Engineer: The binder covers a mostly helical surface, bordered by loops, on the transglycosylase-like protein with SLT domain from Pseudorhodoferax soli. It is an 88-residue minibinder.

Target: MYGIALQESQLTIGRTALPYPWTLNVGGRPERHRDAQAARAALRRYLRAGLTNVDCGPMQVNWRWHQDRLQTVERALDPYINLDVGAQLLADLRRTHGDWRLAIQLYHAGNLNTAERRGRAQRYLASVERRLQRHGHTLAAAIAEQSDGPGARRV

Starting binder: MSILDLALVLYLMSLAEMLEPGSEEVIKLAKYMKKRIEELGGDEEILRAAEEFVEALKRVKEKEEMKRRADEFIRKYIEWQKRRAARQ

The predicted pose of the binder on its target:
């Protein structure tokens, strides 16, 4: 569910890895909307029709699986709430698996049980790393200080 | 920096690539990041950089200049986050 939606959202945003904020993915089919109002109206229509497998917003957070965090259509398509929910989901994956690269791969692909999913996840991860590298950073350096432990590493 | 900060940086890269100069969404994101810097206790260097970036986005007319300014702010934001983490 989440891996397919993120892949399609990346394709529709052109040269960037993150999706356009007014993006929905309805059962694998991406939709771009002009603005927040249009995206929210579309999501409401799908939910009324019983279509809950919808990935929402810049982080492509799935409504069916995460509506407890999203709560409302307005929140699901508020880019900053959406980003925060997506960040929480990534943090949960990191906590469970202990590795940021794996967490990002799992966030994108859902699982890594097939060669196809592993390939998509690796390409997504590489795209994120390339963007950070263009700004003189690595993923490890950018997020290394998230540990609250006595991380004695100094740069 | 937190996962949210990484997401904000990547979102800014995305919007600067996709949107035209003067876009309200780019300016809103810059303001959101400035407010976050204030809330997290940013030093004078990053606070000044954030204010300058927000003001520049209101005036910029060329796409390549907008992208260059966003790239510059992103570098400063990440460097500030490194300084903040080192103080802990």
């Amino acid at each position: 569910m989440y891996g397919i939606a993120l892949q399609e959202s990346q394709l529709t945003i052109g040269r960037t890895a993150l999706p356009y904020p007014w993006t929905l993915n309805v059962g694998g089919r991406p939709e771009r909307h002009r603005d927040a109002q249009a995206a929210r109206a579309a999501l409401r229509r799908y939910l009324r029709a019983g279509l809950t497998n919808v990935d929402c917003g810049p982080m492509q957070v799935n409504w069916r699986w995460h509506q407890d965090r999203l709560q409302t259509v307005e929140r699901a398509l508020d880019p900053y709430i959406n980003l925060d929910v997506g960040a929480q989901l990534l943090a949960d994956l990191r906590r469970t698996h202990g590795d940021w690269r794996l967490a990002i791969q799992l966030y994108h692909a859902g699982n890594l049980n097939t060669a196809e999913r592993r390939g998509r996840a690796q390409r997504y991860l590489a795209s994120v790393e390339r963007r950070l590298q263009r700004h003189g950073h690595t993923l490890a350096a950018a997020i290394a200080e998230q540990s609250d432990g006595p991380g004695a590493r100094r740069v | 920096m937190s996962i949210l900060d990484l997401a904000l940086v990547l979102y800014l890269m995305s919007l600067a690539e996709m949107l035209e100069p003067g876009s309200e969404e780019v300016i809103k994101l810059a303001k959101y990041m400035k407010k976050r810097i204030e809330e997290l206790g940013g030093d004078e260097e990053i606070l000044r950089a954030a204010e300058e970036f927000v003001e520049a986005l209101k005036r910029v007319k060329e796409k390549e200049e907008m992208k260059r300014r966003a790239d510059e702010f992103i570098r400063k934001y990440i460097e500030w986050q490194k300084r903040r983490a080192a103080r802990q």

Analyst: Binder helix 1 lies across hydrophobic target residues such as L18, P21 and L83. Helix 2 meets the target's W22 and Y80, and helix 4 its H135 and H137. Every structure and binding outcome here is computed, not measured. Each variant is compared with the parent sequence, the best design so far.

Engineer: What does E25N do in helix 2?

Analyst: Predicted binding is much weaker. E25 rests against the target's W22, and with asparagine no reliable pose emerges. Glutamate's length or charge may matter here.

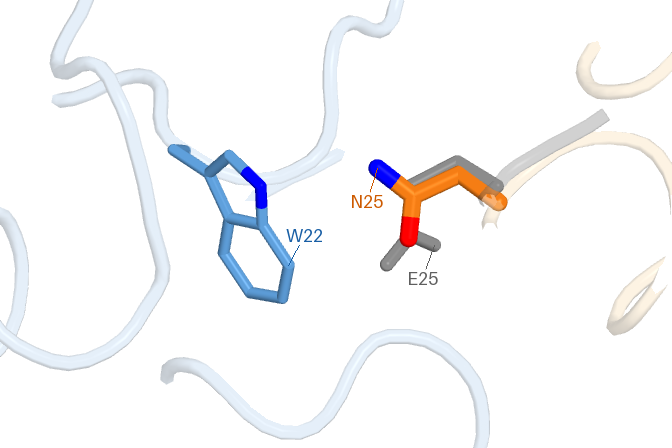
E25N near target W22, with the old side chain gray, the new one orange and target residues blue. Here and below, any dashes link polar atoms that lie close in one sampled model; the text counts only contacts that most of the models share.

Engineer: And L4S/K67D, in helices 1 and 4?

Analyst: The pair is computed to be strongly unfavorable. L4 packs on the target's L83, K67 has no lasting contact, and the variant's placement is uncertain. Losing leucine's hydrophobic bulk is a plausible cause, but neither substitution is isolated.

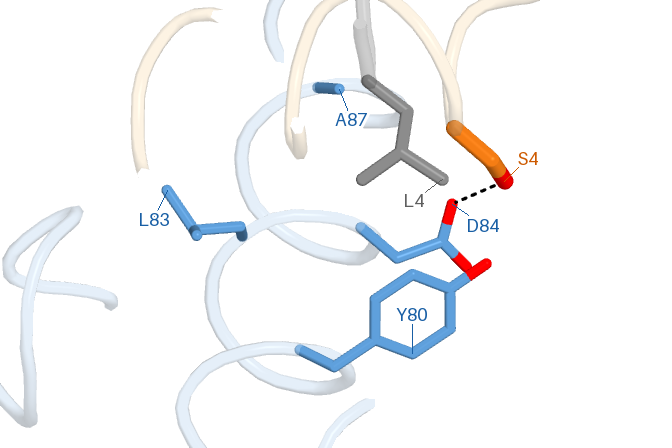
L4S near target Y80, L83, D84 and A87.

Engineer: What about L8P in helix 1?

Analyst: Predicted binding is far weaker, with no dependable pose. L8 only grazes the target's L83, so proline probably acts by disrupting the main binding helix.

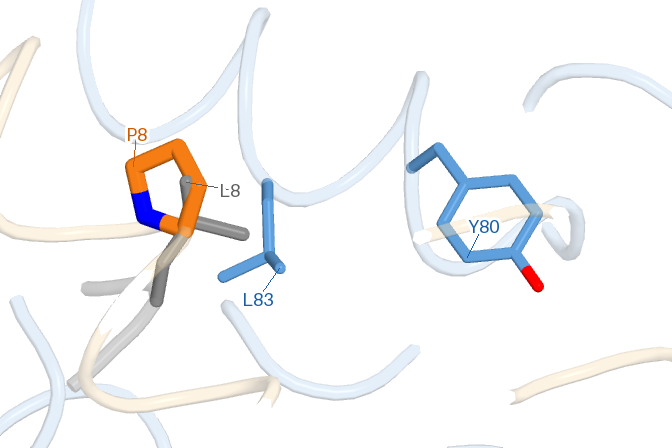
L8P near target Y80 and L83.

Engineer: How does D71P fare in helix 4?

Analyst: It is computed to be highly unfavorable. D71 lies against the target's H135, which proline hardly reaches. Lacking a backbone NH, proline may also distort the helix.

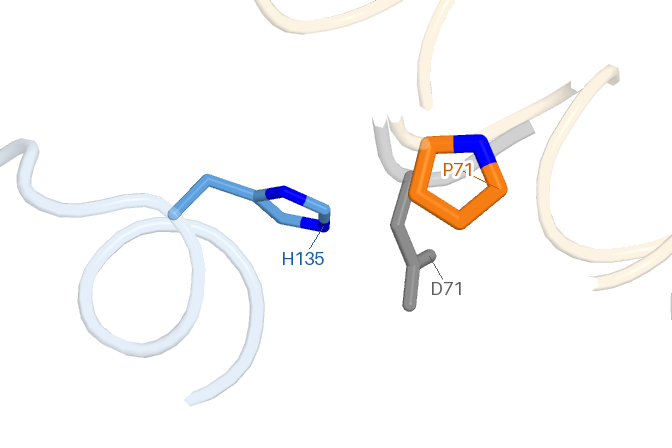
D71P near target H135.

Engineer: What happens with Y11A/E17Y in helix 1?

Analyst: Predicted binding becomes much weaker, and the pose is unresolved. Y11 sits among the target's P21, P58, P79 and L83, a space alanine is unlikely to fill. Tyrosine cannot keep E17's salt bridge to target R15. Either loss could be responsible.

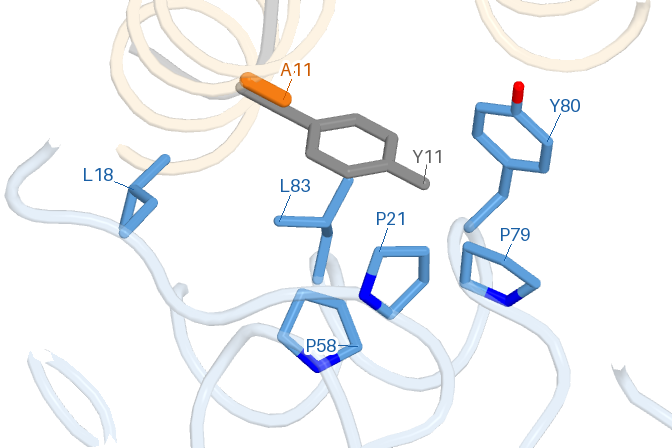
Y11A, overlaid on the parent pose, near target P21, P58, P79 and L83.

Engineer: And E17L?

Analyst: This too is computed to be strongly unfavorable. Leucine cannot pair with the target's R15, and no clear pose remains, suggesting that the salt bridge helps position the binder.

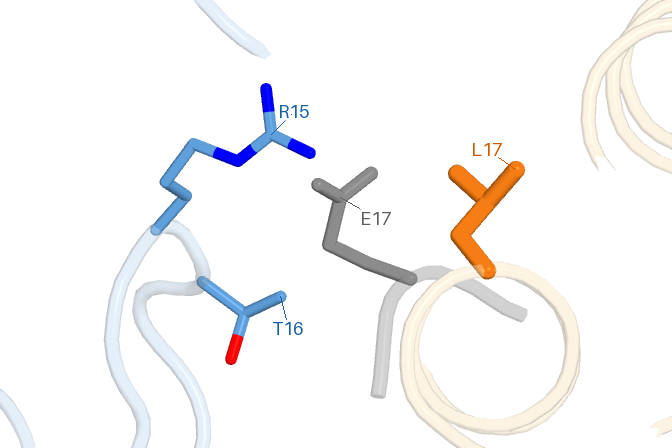
E17L, overlaid on the parent pose, near target R15 and T16.

Engineer: What does L29A do in helix 2?

Analyst: Predicted binding is stronger, so it joins the parent sequence. Alanine gives up leucine's packing on the target's Y80 but keeps the backbone hydrogen bond to it. The binder's Y11 now packs on Y80, so the smaller side chain may let that ring settle better.

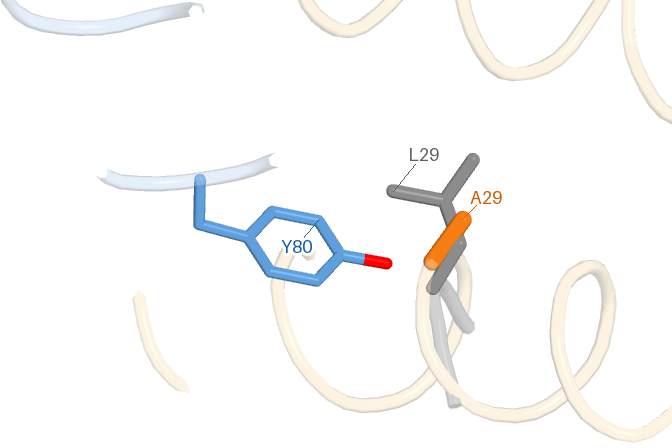
L29A near target Y80.

Engineer: How about I74T in helix 4?

Analyst: Predicted binding is essentially unchanged, and the parent stays. The smaller, polar threonine loses isoleucine's contact with target H135, and binder M13 loses its packing on target R131. Both contacts appear dispensable here.

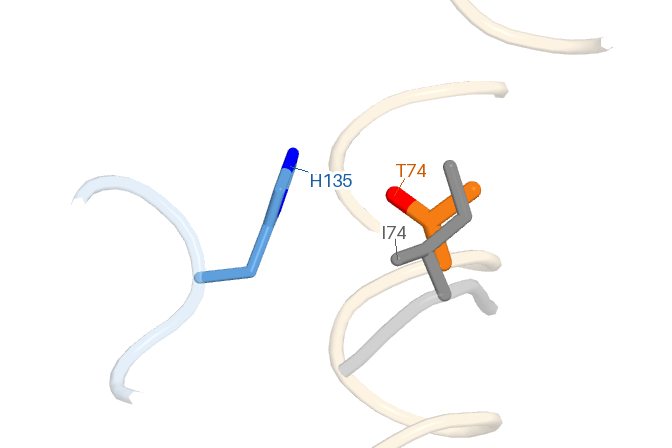
I74T near target H135.

Engineer: And L40I in helix 2?

Analyst: It is computed to be neutral and is not kept. Neither of these similar side chains touches the target consistently.

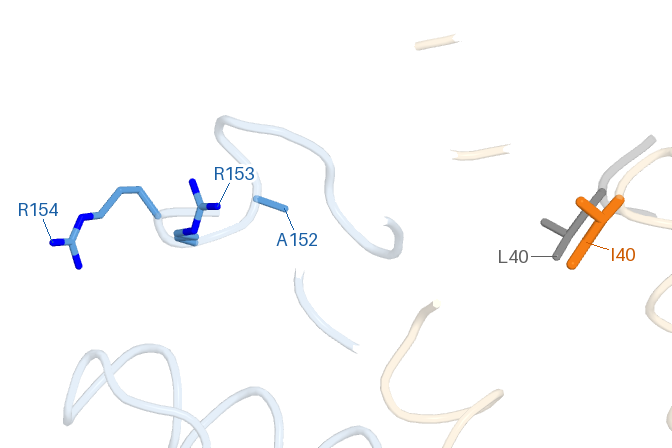
L40I with target A152, R153 and R154.

Engineer: What comes of L10Q/Y11R in helix 1?

Analyst: Far weaker binding is predicted, without a trustworthy pose. L10 packs on the target's V128, and Y11 on its prolines, Y80 and L83. Polar and charged replacements probably suit these hydrophobic surroundings poorly, though their effects cannot be separated.

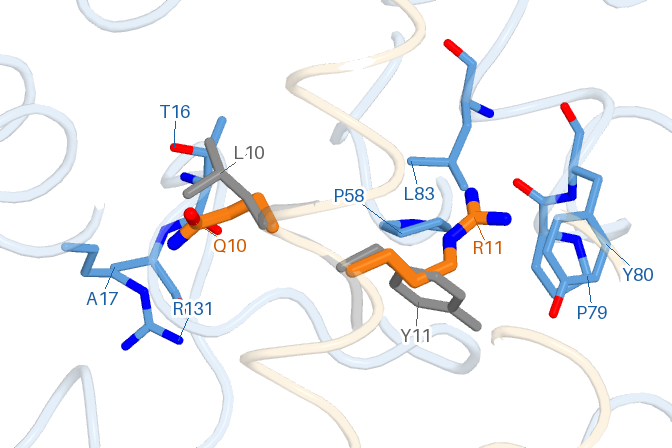
L10Q/Y11R, overlaid on the parent pose, near target P58, P79, Y80, L83 and R131.

Engineer: What about K28M in helix 2?

Analyst: Predicted binding is about the same, so K28 stays. Lysine brushes the target's Y80, while methionine makes no persistent contact. The binder's Y11 and A29 lose their Y80 contacts, but its K35 gains one, Y32 reaches target P79, and E25 hydrogen-bonds to target W22. These shifts may cancel out.

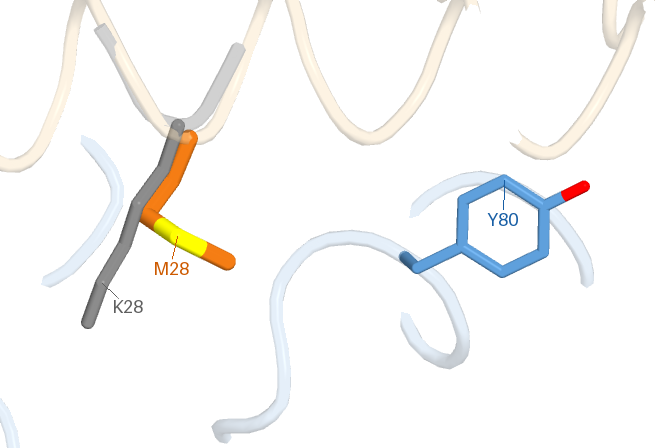
K28M near target Y80.

Engineer: And D71Y/Q88N, toward the C-terminus?

Analyst: The pair is computed to be neutral and is not adopted. In the current parent, D71 forms a salt bridge with target R134 and a hydrogen bond with H135. Tyrosine keeps only the packing on H135, so those polar links seem optional. Position 88 has no regular contact in either form.

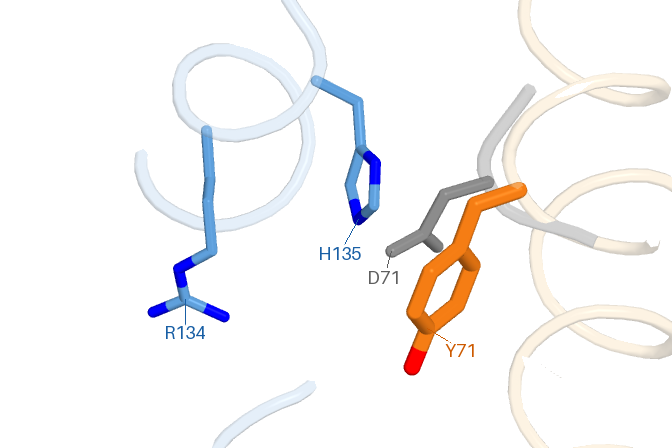
D71Y near target R134 and H135.

Engineer: What does L4Y do in helix 1?

Analyst: It is computed to be favorable and enters the parent sequence. Tyrosine keeps leucine's packing on target L83 and D84, extends to A87, and hydrogen-bonds to the Y80 backbone. A larger ring with a polar tip seems to suit this site. Binder E17 also gains a salt bridge to target R134.

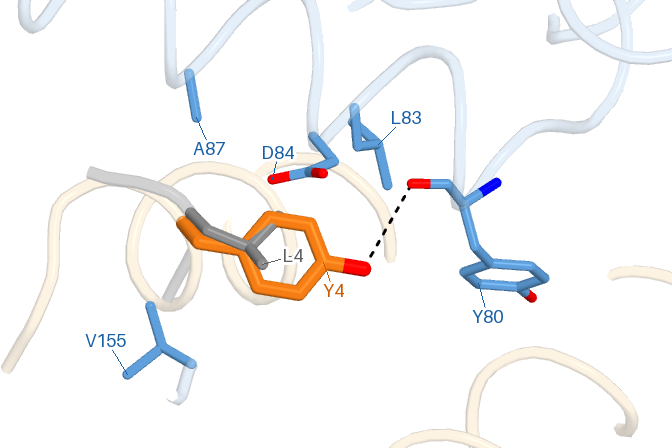
L4Y near target Y80, L83, D84 and A87.

Engineer: How does E25Y/R84E fare, in helices 2 and 4?

Analyst: Predicted binding is much weaker, with no settled pose. E25 packs on target W22, whereas the binder's R84 has no stable contact. Together with E25N, this suggests a preference for glutamate at 25, although the charge reversal at 84 could contribute.

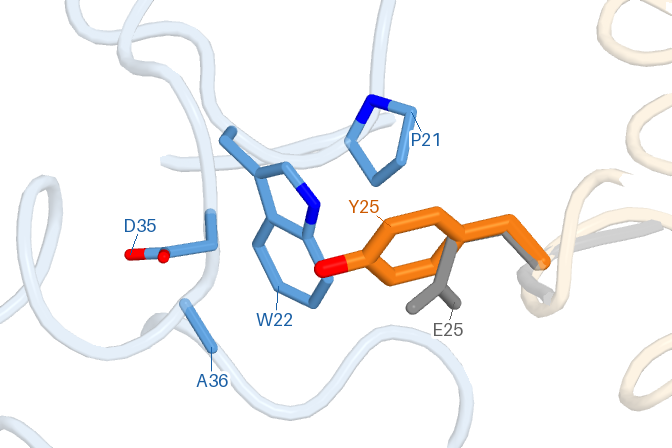
E25Y, overlaid on the parent pose, near target P21 and W22.

Engineer: And M13E/K82I, in helices 1 and 4?

Analyst: Stronger binding is predicted, and both are carried forward. M13 packs on target R131 and H135. Glutamate keeps the R131 packing and forms salt bridges with R131 and R134, while binder E17 loses its bridges to them. Isoleucine at 82 retains lysine's packing on target H137 and adds A142, and binder M18 gains target T16. Charge pairing and hydrophobic packing could both help, but neither substitution is tested alone.

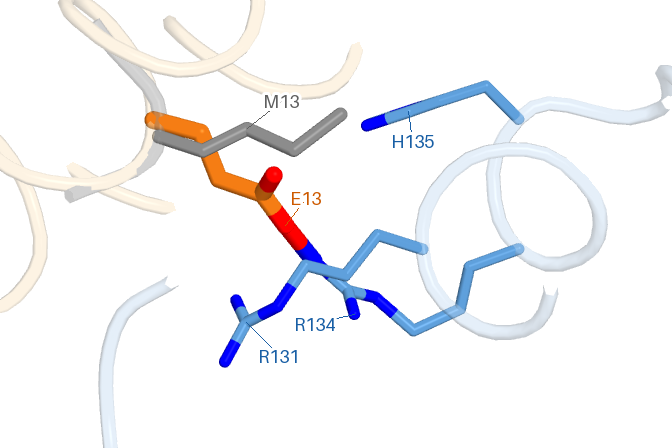
M13E near target R131, R134 and H135.

Engineer: What about S14E in helix 1?

Analyst: Predicted binding is weaker. Serine fits against target T16 and L18 and hydrogen-bonds to the backbone of A17 and L18. Glutamate trades all that for a salt bridge to R131. Binder L10 gains a backbone hydrogen bond to R131 but loses A17 and L18, and Y11 also loses L18. The longer side chain probably spoils the close fit to this loop.

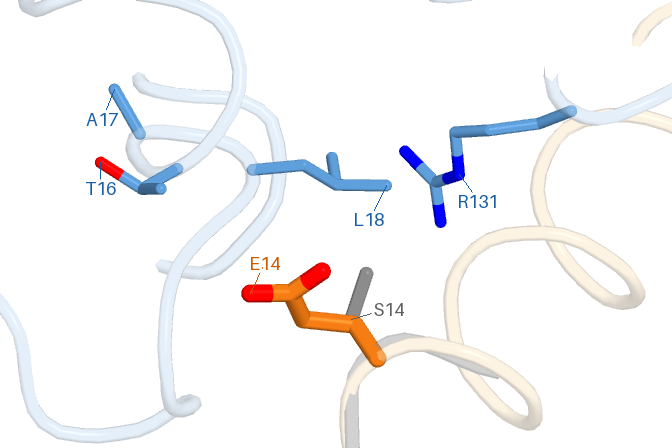
S14E near target T16, A17, L18 and R131.

Engineer: And A7V/R75A, in helices 1 and 4?

Analyst: Predicted binding hardly changes, so the parent stands. Valine packs on target M59 and L83, which A7 only skims. Alanine at 75 still touches target H135 but lacks arginine's hydrogen bond to the R134 backbone. A gain may offset a loss, or both may be minor.

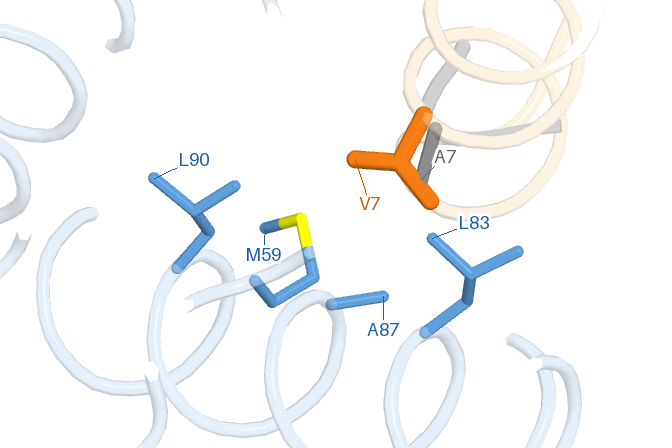
A7V near target M59, L83, A87 and L90.

Engineer: Which design comes out best?

Analyst: The one carrying L4Y/M13E/L29A/K82I. Its predicted binding is much stronger than the starting design's, and its interface is modelled with confidence.

Final binder: MSIYDLALVLYLESLAEMLEPGSEEVIKAAKYMKKRIEELGGDEEILRAAEEFVEALKRVKEKEEMKRRADEFIRKYIEWQIRRAARQ

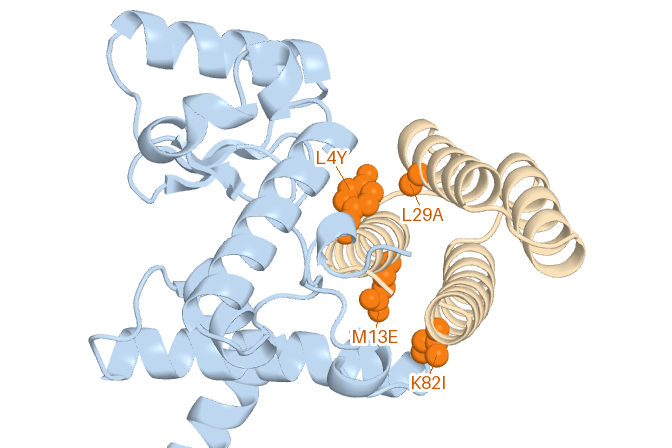
The final complex, with the target pale blue, the binder pale orange and side chains that differ from the start as orange spheres.

Engineer: What does this target want from a binder?

Analyst: The predictions favor an intact helix 1 with a hydrophobic face: tyrosine at 4 over target L83 and A87, leucine at 10 against V128, and tyrosine at 11 among the prolines. Positions 10 and 11 are varied only in pairs, and I3 and L6 add untested packing. Position 14 suits a small hydrogen-bonding side chain against the target loop, and 29 suits alanine beside Y80.

They also favor glutamate at 17 for target R15 and at 25 for W22. Glutamate at 13, facing R131 and R134, is favored jointly with isoleucine at 82, facing H137 and A142. Binder positions 28, 40 and 74 tolerate the changes tried. The models argue against proline in the contacting helices, stripping bulk from the hydrophobic face, and gaining a salt bridge at the expense of a close backbone fit.